Student: The target is an acyl-CoA thioester hydrolase from Sulfobacillus: MQGILIGGKRFVHETEIRVRFCETDANKHVSQVSYVIYFEQARTEFIDSLIGEDFDWWSERYSLVLARQSISYLAPAYFRQVLKVYTGIASIGRSSLNLYHLVIEKEHGTLIANQDSTIVLIDQETQRSHAWPDSFRERVIALLNDDVS

The starting minibinder has this sequence: MAEPDFLRPIFDALAGYPNRTFRLEFSDGTSFESNDPEEFRDRIVEYVEEHGDVVAVAIFDADGKQIVFITFNIRYLEYLDD

Predicted complex (target, then binder):
């Protein structure tokens, strides 16, 4: 499994977004909340690509929660543009996963926004963090070790 | 409560934007604007000790355009210390 290098950072997943009218504000620019949704979609798609059947990911007991995020708005995006949201892995802890994302406008290659975030696996019955399943951790580590050199 | 380790990413992020106006928003609807990151540090620490809730920070350039949006969930950040 190979990634792509952009600005010295490695990205291992991409999500394509076509900007819809409802995602823009009265000034015809993509709104702040829309970027939050784009990053959530990219994060969810990436995580879905790594989950397996060896853990009850869909039960009400376990939740993936967003502990923090930081979004930088670099340039505007507009209705009907196609955006590529690239996802990379910064690190994995016992119950946490640090991700980063980059939004690039597909036609001109314009840097639109970036984001970094920390998600945590929570056991809702105990209300404490829960260690990643071993298989999930192994898949994440395989991606971290599968460098584009 | 002084939890400098889990608050460090917040303060590091703010330090990266010198000469900016910051608006700190708390989940109880109150907000605070300042150009002094030290004022934010004290306010965030005080808030966490009293409420332990969600904090959002908007950062603006000199023209009043928002350039950064940061959110923290203090409760979920504490799980990182588990």
């Amino acid at each position: 499994m190979q990634g792509i290098l952009i600005g010295g950072k490695r990205f291992v997943h991409e999500t394509e977004i076509r900007v819809r009218f409802c995602e823009t504000d009265a000034n015809k620019h993509v709104s702040q909340v829309s970027y939050v949704i784009y990053f959530e979609q990219a994060r969810t798609e990436f995580i879905d690509s790594l989950i397996g059947e060896d853990f009850d990911w869909w039960s009400e007991r376990y939740s993936l929660v967003l502990a923090r995020q930081s979004i930088s708005y670099l340039a505007p995006a507009y209705f009907r543009q196609v955006l590529k949201v690239y996802t990379g892995i910064a690190s994995i802890g016992r119950s946490s996963l640090n991700l980063y994302h980059l939004v690039i406008e597909k036609e001109h290659g314009t840097l639109i926004a970036n984001q970094d975030s920390t998600i945590v696996l929570i056991d809702q019955e105990t209300q404490r963090s829960h260690a990643w399943p071993d298989s999930f951790r192994e898949r994440v580590i395989a991606l971290l070790n599968d460098d584009v050199s | 409560m002084a939890e400098p380790d889990f608050l460090r990413p917040i303060f590091d992020a703010l330090a990266g934007y010198p000469n900016r106006t910051f608006r700190l928003e708390f989940s109880d609807g109150t907000s605070f604007e300042s150009n002094d990151p030290e004022e934010f540090r004290d306010r965030i620490v005080e808030y966490v000790e009293e409420h332990g809730d969600v904090v959002a920070v908007a950062i603006f350039d000199a023209d009043g355009k928002q350039i950064v949006f940061i959110t923290f969930n203090i409760r979920y950040l504490e799980y990182l210390d588990d």

Where do they meet?

Tutor: The binder's fourth strand pairs with a target strand, with backbone hydrogen bonds from binder I67, F69, T71 and N73 to target Y73, I71, Q69 and A67, respectively. The binder's third helix lies alongside, setting Y76, L77, Y79 and L80 against a patch that includes target V65, A67, V120, I122 and R128. All structures and binding effects here are computed estimates that would need confirming by experiment.

Student: Call the best design so far the baseline. Does the binder swap N73V give the target a stronger partner?

Tutor: No, the predicted partner is equivalent, so the baseline stays. Valine keeps the backbone hydrogen bond to target A67, which needs no particular side chain, and binder V68 picks up a contact with target S72.

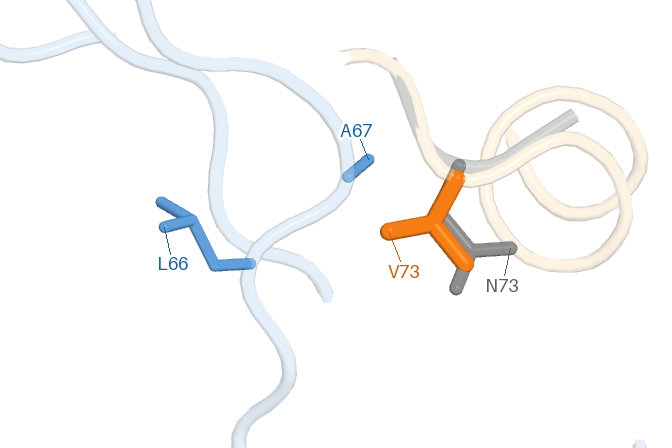
N73V beside target L66 and A67, with the old side chain gray, the new one orange and target residues blue. Only one of the repeated predictions is pictured each time, with dashes for its possible hydrogen bonds; the text follows the consensus of the predictions, so the two can differ.

Student: Are Q66Y and V68M together likely to strengthen binding?

Tutor: No, they probably weaken it. The loop tyrosine rests against target Q32 and Y73, which glutamine only grazed, and binder F69 reaches target V36. Methionine stays as peripheral to the target strand as valine was. The added contacts don't explain the decline, and either swap could be responsible.

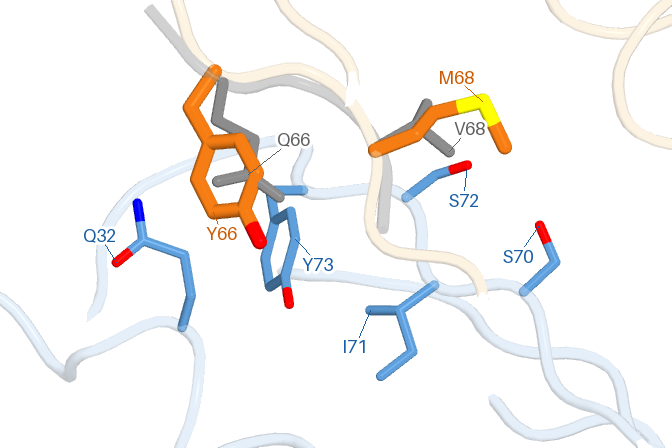
Q66Y and V68M with target Q32, S70, I71, S72 and Y73.

Student: Does T71R cost us anything in binding?

Tutor: Yes, the predicted loss is large. Threonine paired with target Q69 through its backbone, but the arginine mutant has no reliable placement on the target. A long, positively charged side chain may be hard to accommodate in the middle of the pairing.

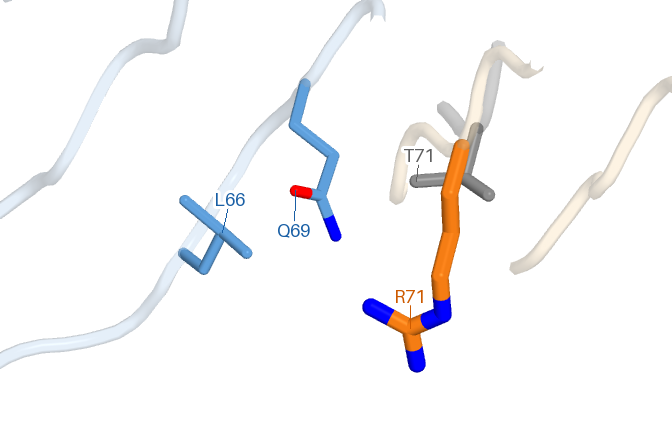
T71R near target L66 and Q69.

Student: Do T71Q and D82N make a stronger partner than the baseline?

Tutor: Yes, a stronger one in the model, and both swaps carry forward. Binder Q71 keeps the backbone bond to target Q69 and adds a side-chain hydrogen bond, something a neutral amide is well suited to. Binder F69 now packs against target I71, while binder I70 leaves target S70. At the tail, D82 only skirted the target and N82 holds no lasting contact here. That makes glutamine the likelier cause, though the swaps aren't separated.

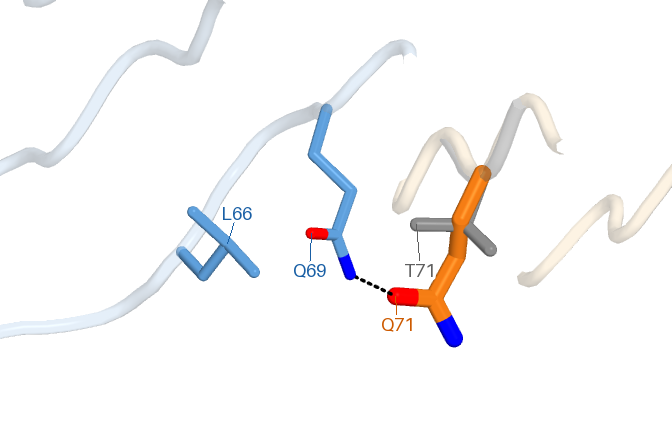
T71Q beside target L66 and Q69.

Student: Is F69H with N73I likely to strengthen binding?

Tutor: No, it probably weakens it greatly, and the model can't place this mutant with confidence. Both positions belong to the strand pairing, and phenylalanine also covered target I71 and Y73. The more polar histidine may suit that greasy surface poorly, but isoleucine could share the blame.

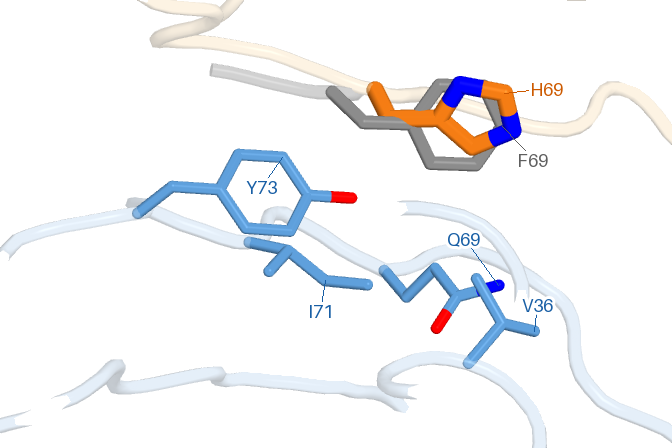
F69H, laid onto the earlier design's pose, with target V36, Q69, I71 and Y73.

Student: Do Y17N and D81E cost us any binding?

Tutor: Yes, a great deal, by prediction. Binder Y17, in a loop, only brushed target S72, and asparagine makes no stable contact. Neither acid at helix position 81 engages the target. The contacts don't account for so large a drop; an effect on the binder's own fold is possible.

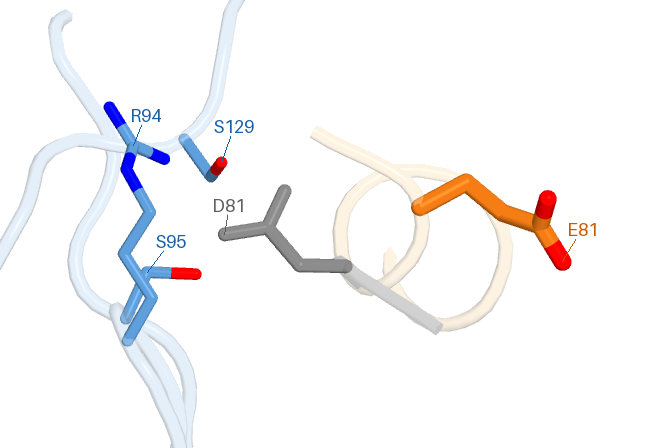
D81E with target R94, S95 and S129.

Student: Would F72I with Y79D give the target a stronger partner?

Tutor: No, a weaker one is predicted. Binder F72 lay against target R68, which isoleucine hardly reaches. On the helix, Y79 covered target I122, Q127 and R128; aspartate keeps R128 and hydrogen-bonds to the backbone of target S129, but gives up the rest. Binder I70 and Y76 gain some packing, apparently too little to replace the rings.

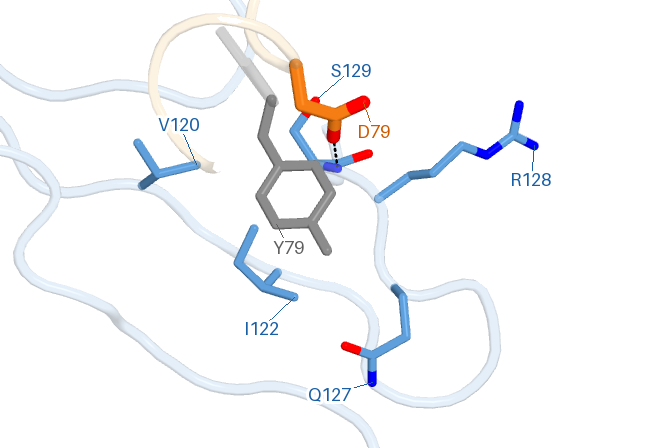
Y79D with target V120, I122, Q127, R128 and S129.

Student: Are I67V and F72D likely to strengthen binding?

Tutor: No, they probably weaken it severely, leaving no trustworthy bound arrangement. Binder I67 paired with target Y73, and F72 packed against target R68. Aspartate might seem a match for arginine, but it removes a broad packing surface and is poor at forming strands. Valine's share of the loss is unknown.

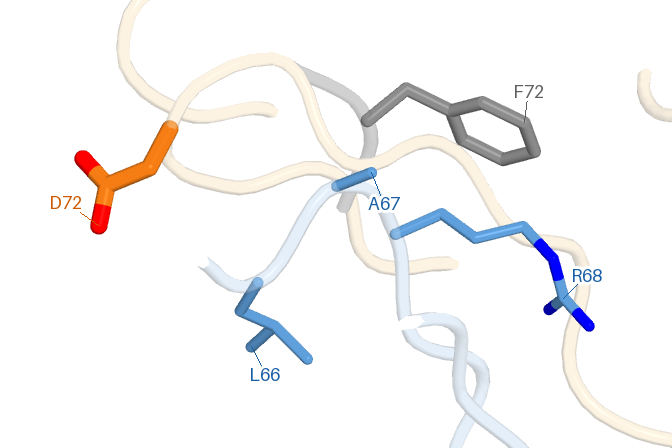
F72D, laid onto the earlier design's pose, with target L66, A67 and R68.

Student: Does N73L cost us anything?

Tutor: Yes, predicted binding falls. The backbone bond to target A67 survives, but binder L77, Y79 and L80 lose contacts with target A67, Q127 and V120, respectively, while binder P4 meets target N98 and D116. Since valine was tolerated earlier, the trouble may be leucine's longer reach shifting the helix.

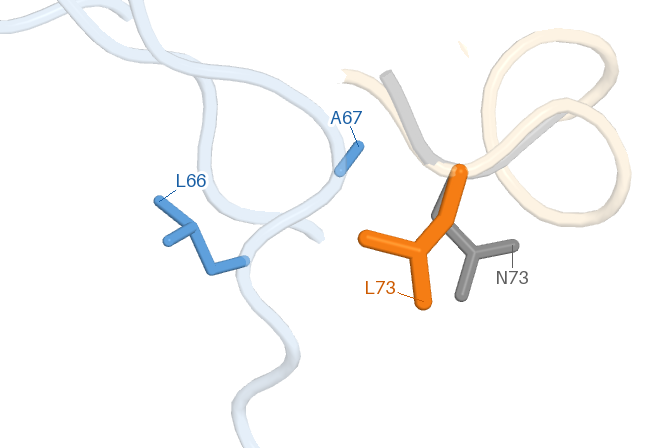
N73L beside target L66 and A67.

Student: Do Y76M and L80A make a stronger partner?

Tutor: No, a far weaker one in the model. Methionine keeps tyrosine's contacts with target V65 and A67 and adds I122. Alanine gains a backbone hydrogen bond to target S96 but loses leucine's packing on target V120. Binder L77 also reaches target R68, and Y79 leaves target Q127. Uncovering hydrophobic V120 is a plausible cause, though neither swap appears alone.

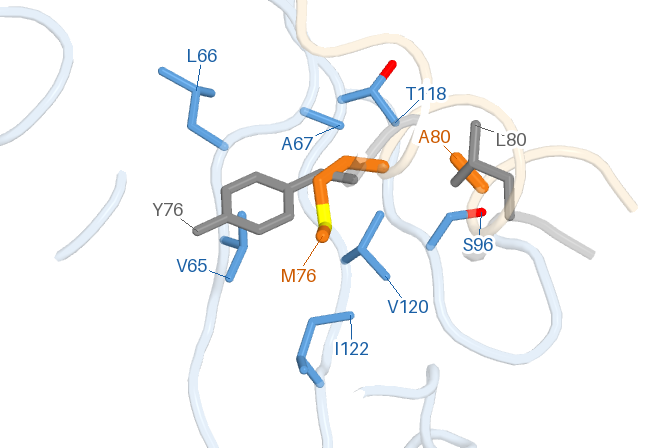
Y76M and L80A with target V65, L66, A67, S96, T118, V120 and I122.

Student: Is I67L with F69I likely to strengthen binding?

Tutor: No, it probably weakens it sharply. Yet both backbone pairings persist, binder I69 packs against target I71 and Y73 as phenylalanine did, and binder N82 gains a hydrogen bond to target S129. The contacts offer no explanation; side-chain shape may matter more than simply touching the same residues.

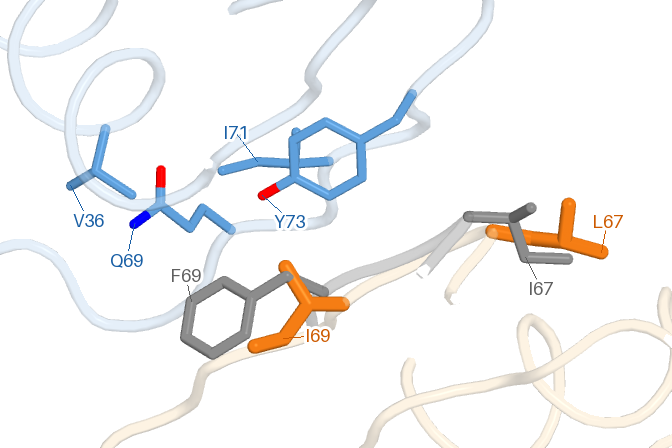
I67L and F69I with target V36, Q69, I71 and Y73.

Student: Do F69Y and I70T cost us any binding?

Tutor: Yes, the computed loss is large. Tyrosine keeps the backbone bond to target I71 and the packing on target Y73, but no longer packs against I71. Threonine packs on and hydrogen-bonds to target S70, which isoleucine only skimmed. Perhaps that polar gain can't repay the lost hydrophobic contact, or threonine supports the binder's fold less well.

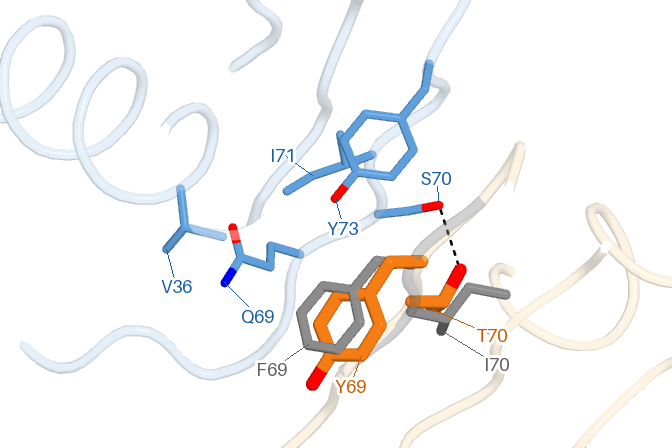
F69Y and I70T with target V36, Q69, S70, I71 and Y73.

Student: Would F69W with N73P give the target a stronger partner?

Tutor: No, a much weaker one is predicted, with no dependable position on the target. Proline lacks the backbone NH that strand pairing uses, so it may disrupt the link to target A67. Tryptophan may also be too bulky for phenylalanine's place on target I71 and Y73.

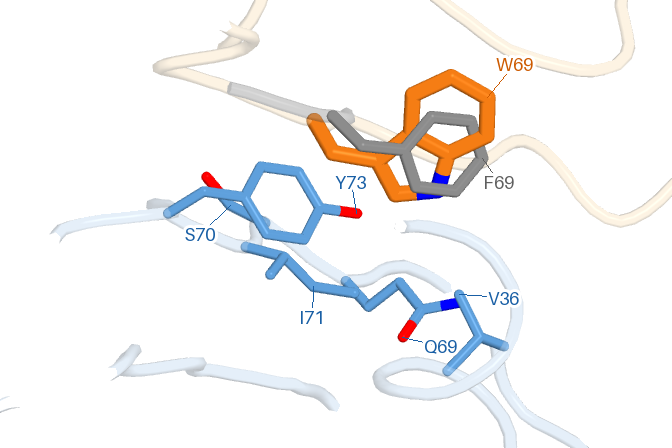
F69W, laid onto the earlier design's pose, with target V36, Q69, S70, I71 and Y73.

Student: Is Y76H likely to strengthen binding?

Tutor: Yes, likely, and this mutant becomes the baseline. Histidine keeps tyrosine's packing on target V65 and A67, adds target L66, and hydrogen-bonds to the L66 backbone. Its compact ring seems able both to cover the patch and to satisfy an exposed backbone group, even though binder L77 loses touch with target A67.

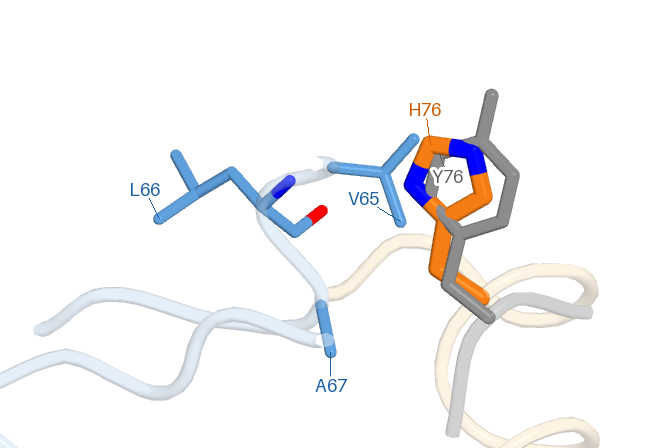
Y76H with target V65, L66 and A67.

Student: Does Q66V cost us anything?

Tutor: Yes, a lot of predicted binding. Glutamine packed against target Y73; valine touches both Y73 and target Q32, and binder L77 regains target A67. The contacts leave the loss unexplained, though a branched, nonpolar residue might fit this loop badly.

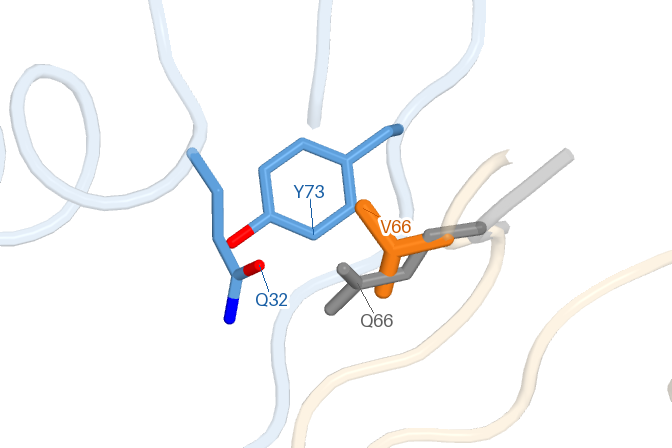
Q66V beside target Q32 and Y73.

Student: Do P9E and F72Y make a stronger partner?

Tutor: Yes, a stronger one by prediction, so both join the baseline. Tyrosine retains phenylalanine's packing on target R68 and adds a hydrogen bond to it. In the first helix, proline had no lasting target contact, while glutamate just reaches R68 and may offer a complementary charge. Binder L77 returns to target A67, and L80 leaves target T118. The credit can't be divided between the swaps.

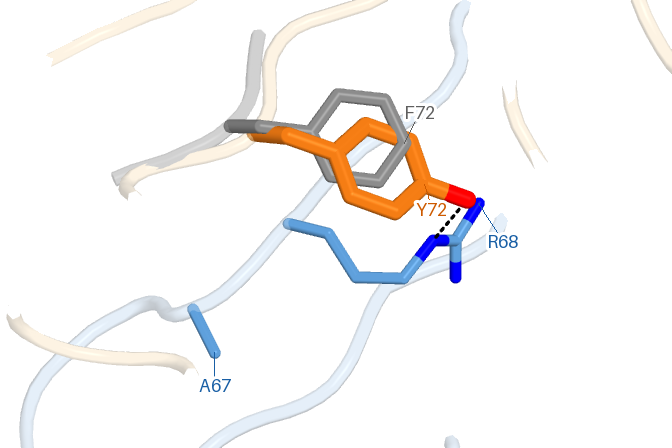
F72Y with target A67 and R68.

Student: On this baseline, is Q66V likely to strengthen binding?

Tutor: No, again it probably weakens it greatly. Both side chains touch target Q32 and Y73, but with valine, binder F69 loses its packing on target I71 and Y73, and binder Y72 its hydrogen bond to target R68. Binder I70 and N73 gain contacts, so the loop swap may reseat the whole strand.

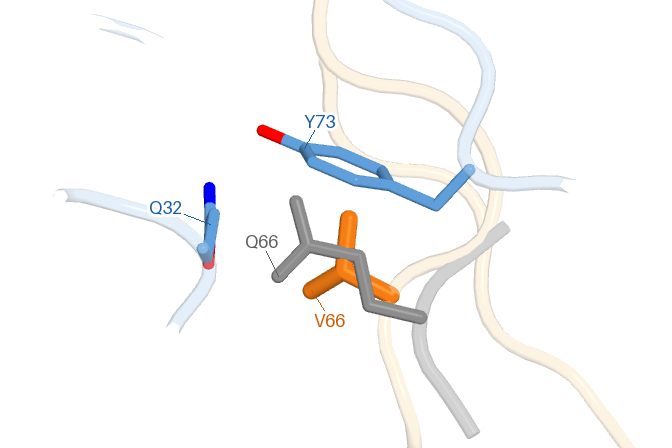
Q66V in the updated baseline, with target Q32 and Y73.

Student: Does D81G cost us any binding?

Tutor: No, predicted binding holds, and the baseline keeps its aspartate. Neither residue makes a lasting target contact from this end of the helix, so there seems little to lose or gain.

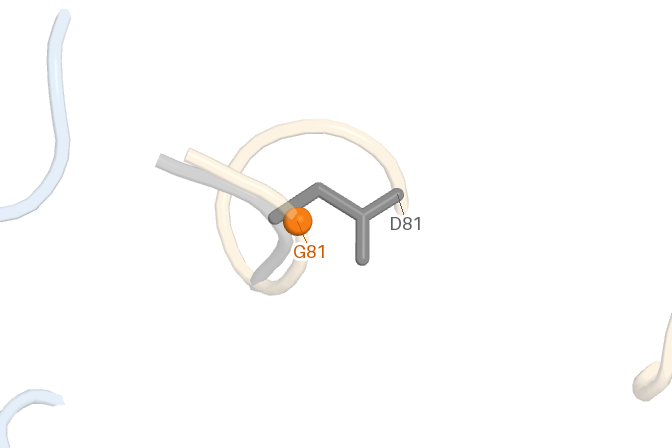
D81G, with no target residue close enough to be drawn.

Student: Which design is best overall?

Tutor: The one carrying P9E, T71Q, F72Y, Y76H and D82N, which has a confidently modelled interface and far better predicted binding than the start. Its sequence is: MAEPDFLREIFDALAGYPNRTFRLEFSDGTSFESNDPEEFRDRIVEYVEEHGDVVAVAIFDADGKQIVFIQYNIRHLEYLDN

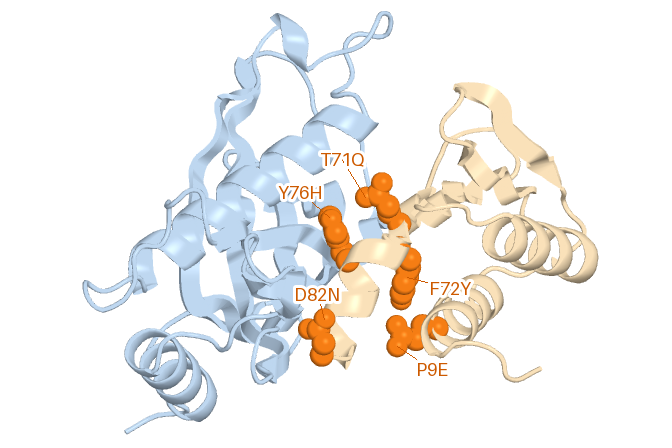
The final complex, with the target pale blue, the binder pale orange and side chains that differ from the start as orange spheres.

Student: So what does this target want from a binder?

Tutor: The predictions favor a strand paired with the target through binder positions 67, 69, 71 and 73, with isoleucine at 67 and phenylalanine at 69 covering target I71 and Y73. Every mutant replacing that phenylalanine fares far worse, though each has a second swap. Around this core they favor side chains that can pack or hydrogen-bond: glutamine at 66 against target Q32 and Y73, glutamine at 71 for target Q69, tyrosine at 72 for target R68, perhaps helped by binder E9, and histidine at 76 for the target L66 backbone.

On the helix, they favor leucines at 77 and 80 over target A67 and V120, and tyrosine at 79 across target I122, Q127 and R128. In the final model, binder N82 also packs against target R128 and hydrogen-bonds to target S129.

They argue against valine at binder position 66, arginine at 71 and leucine at 73, and less directly against proline in the strand or small replacements at 72, 79 and 80. Added contacts alone don't ensure better predicted binding, especially when the existing packing slips.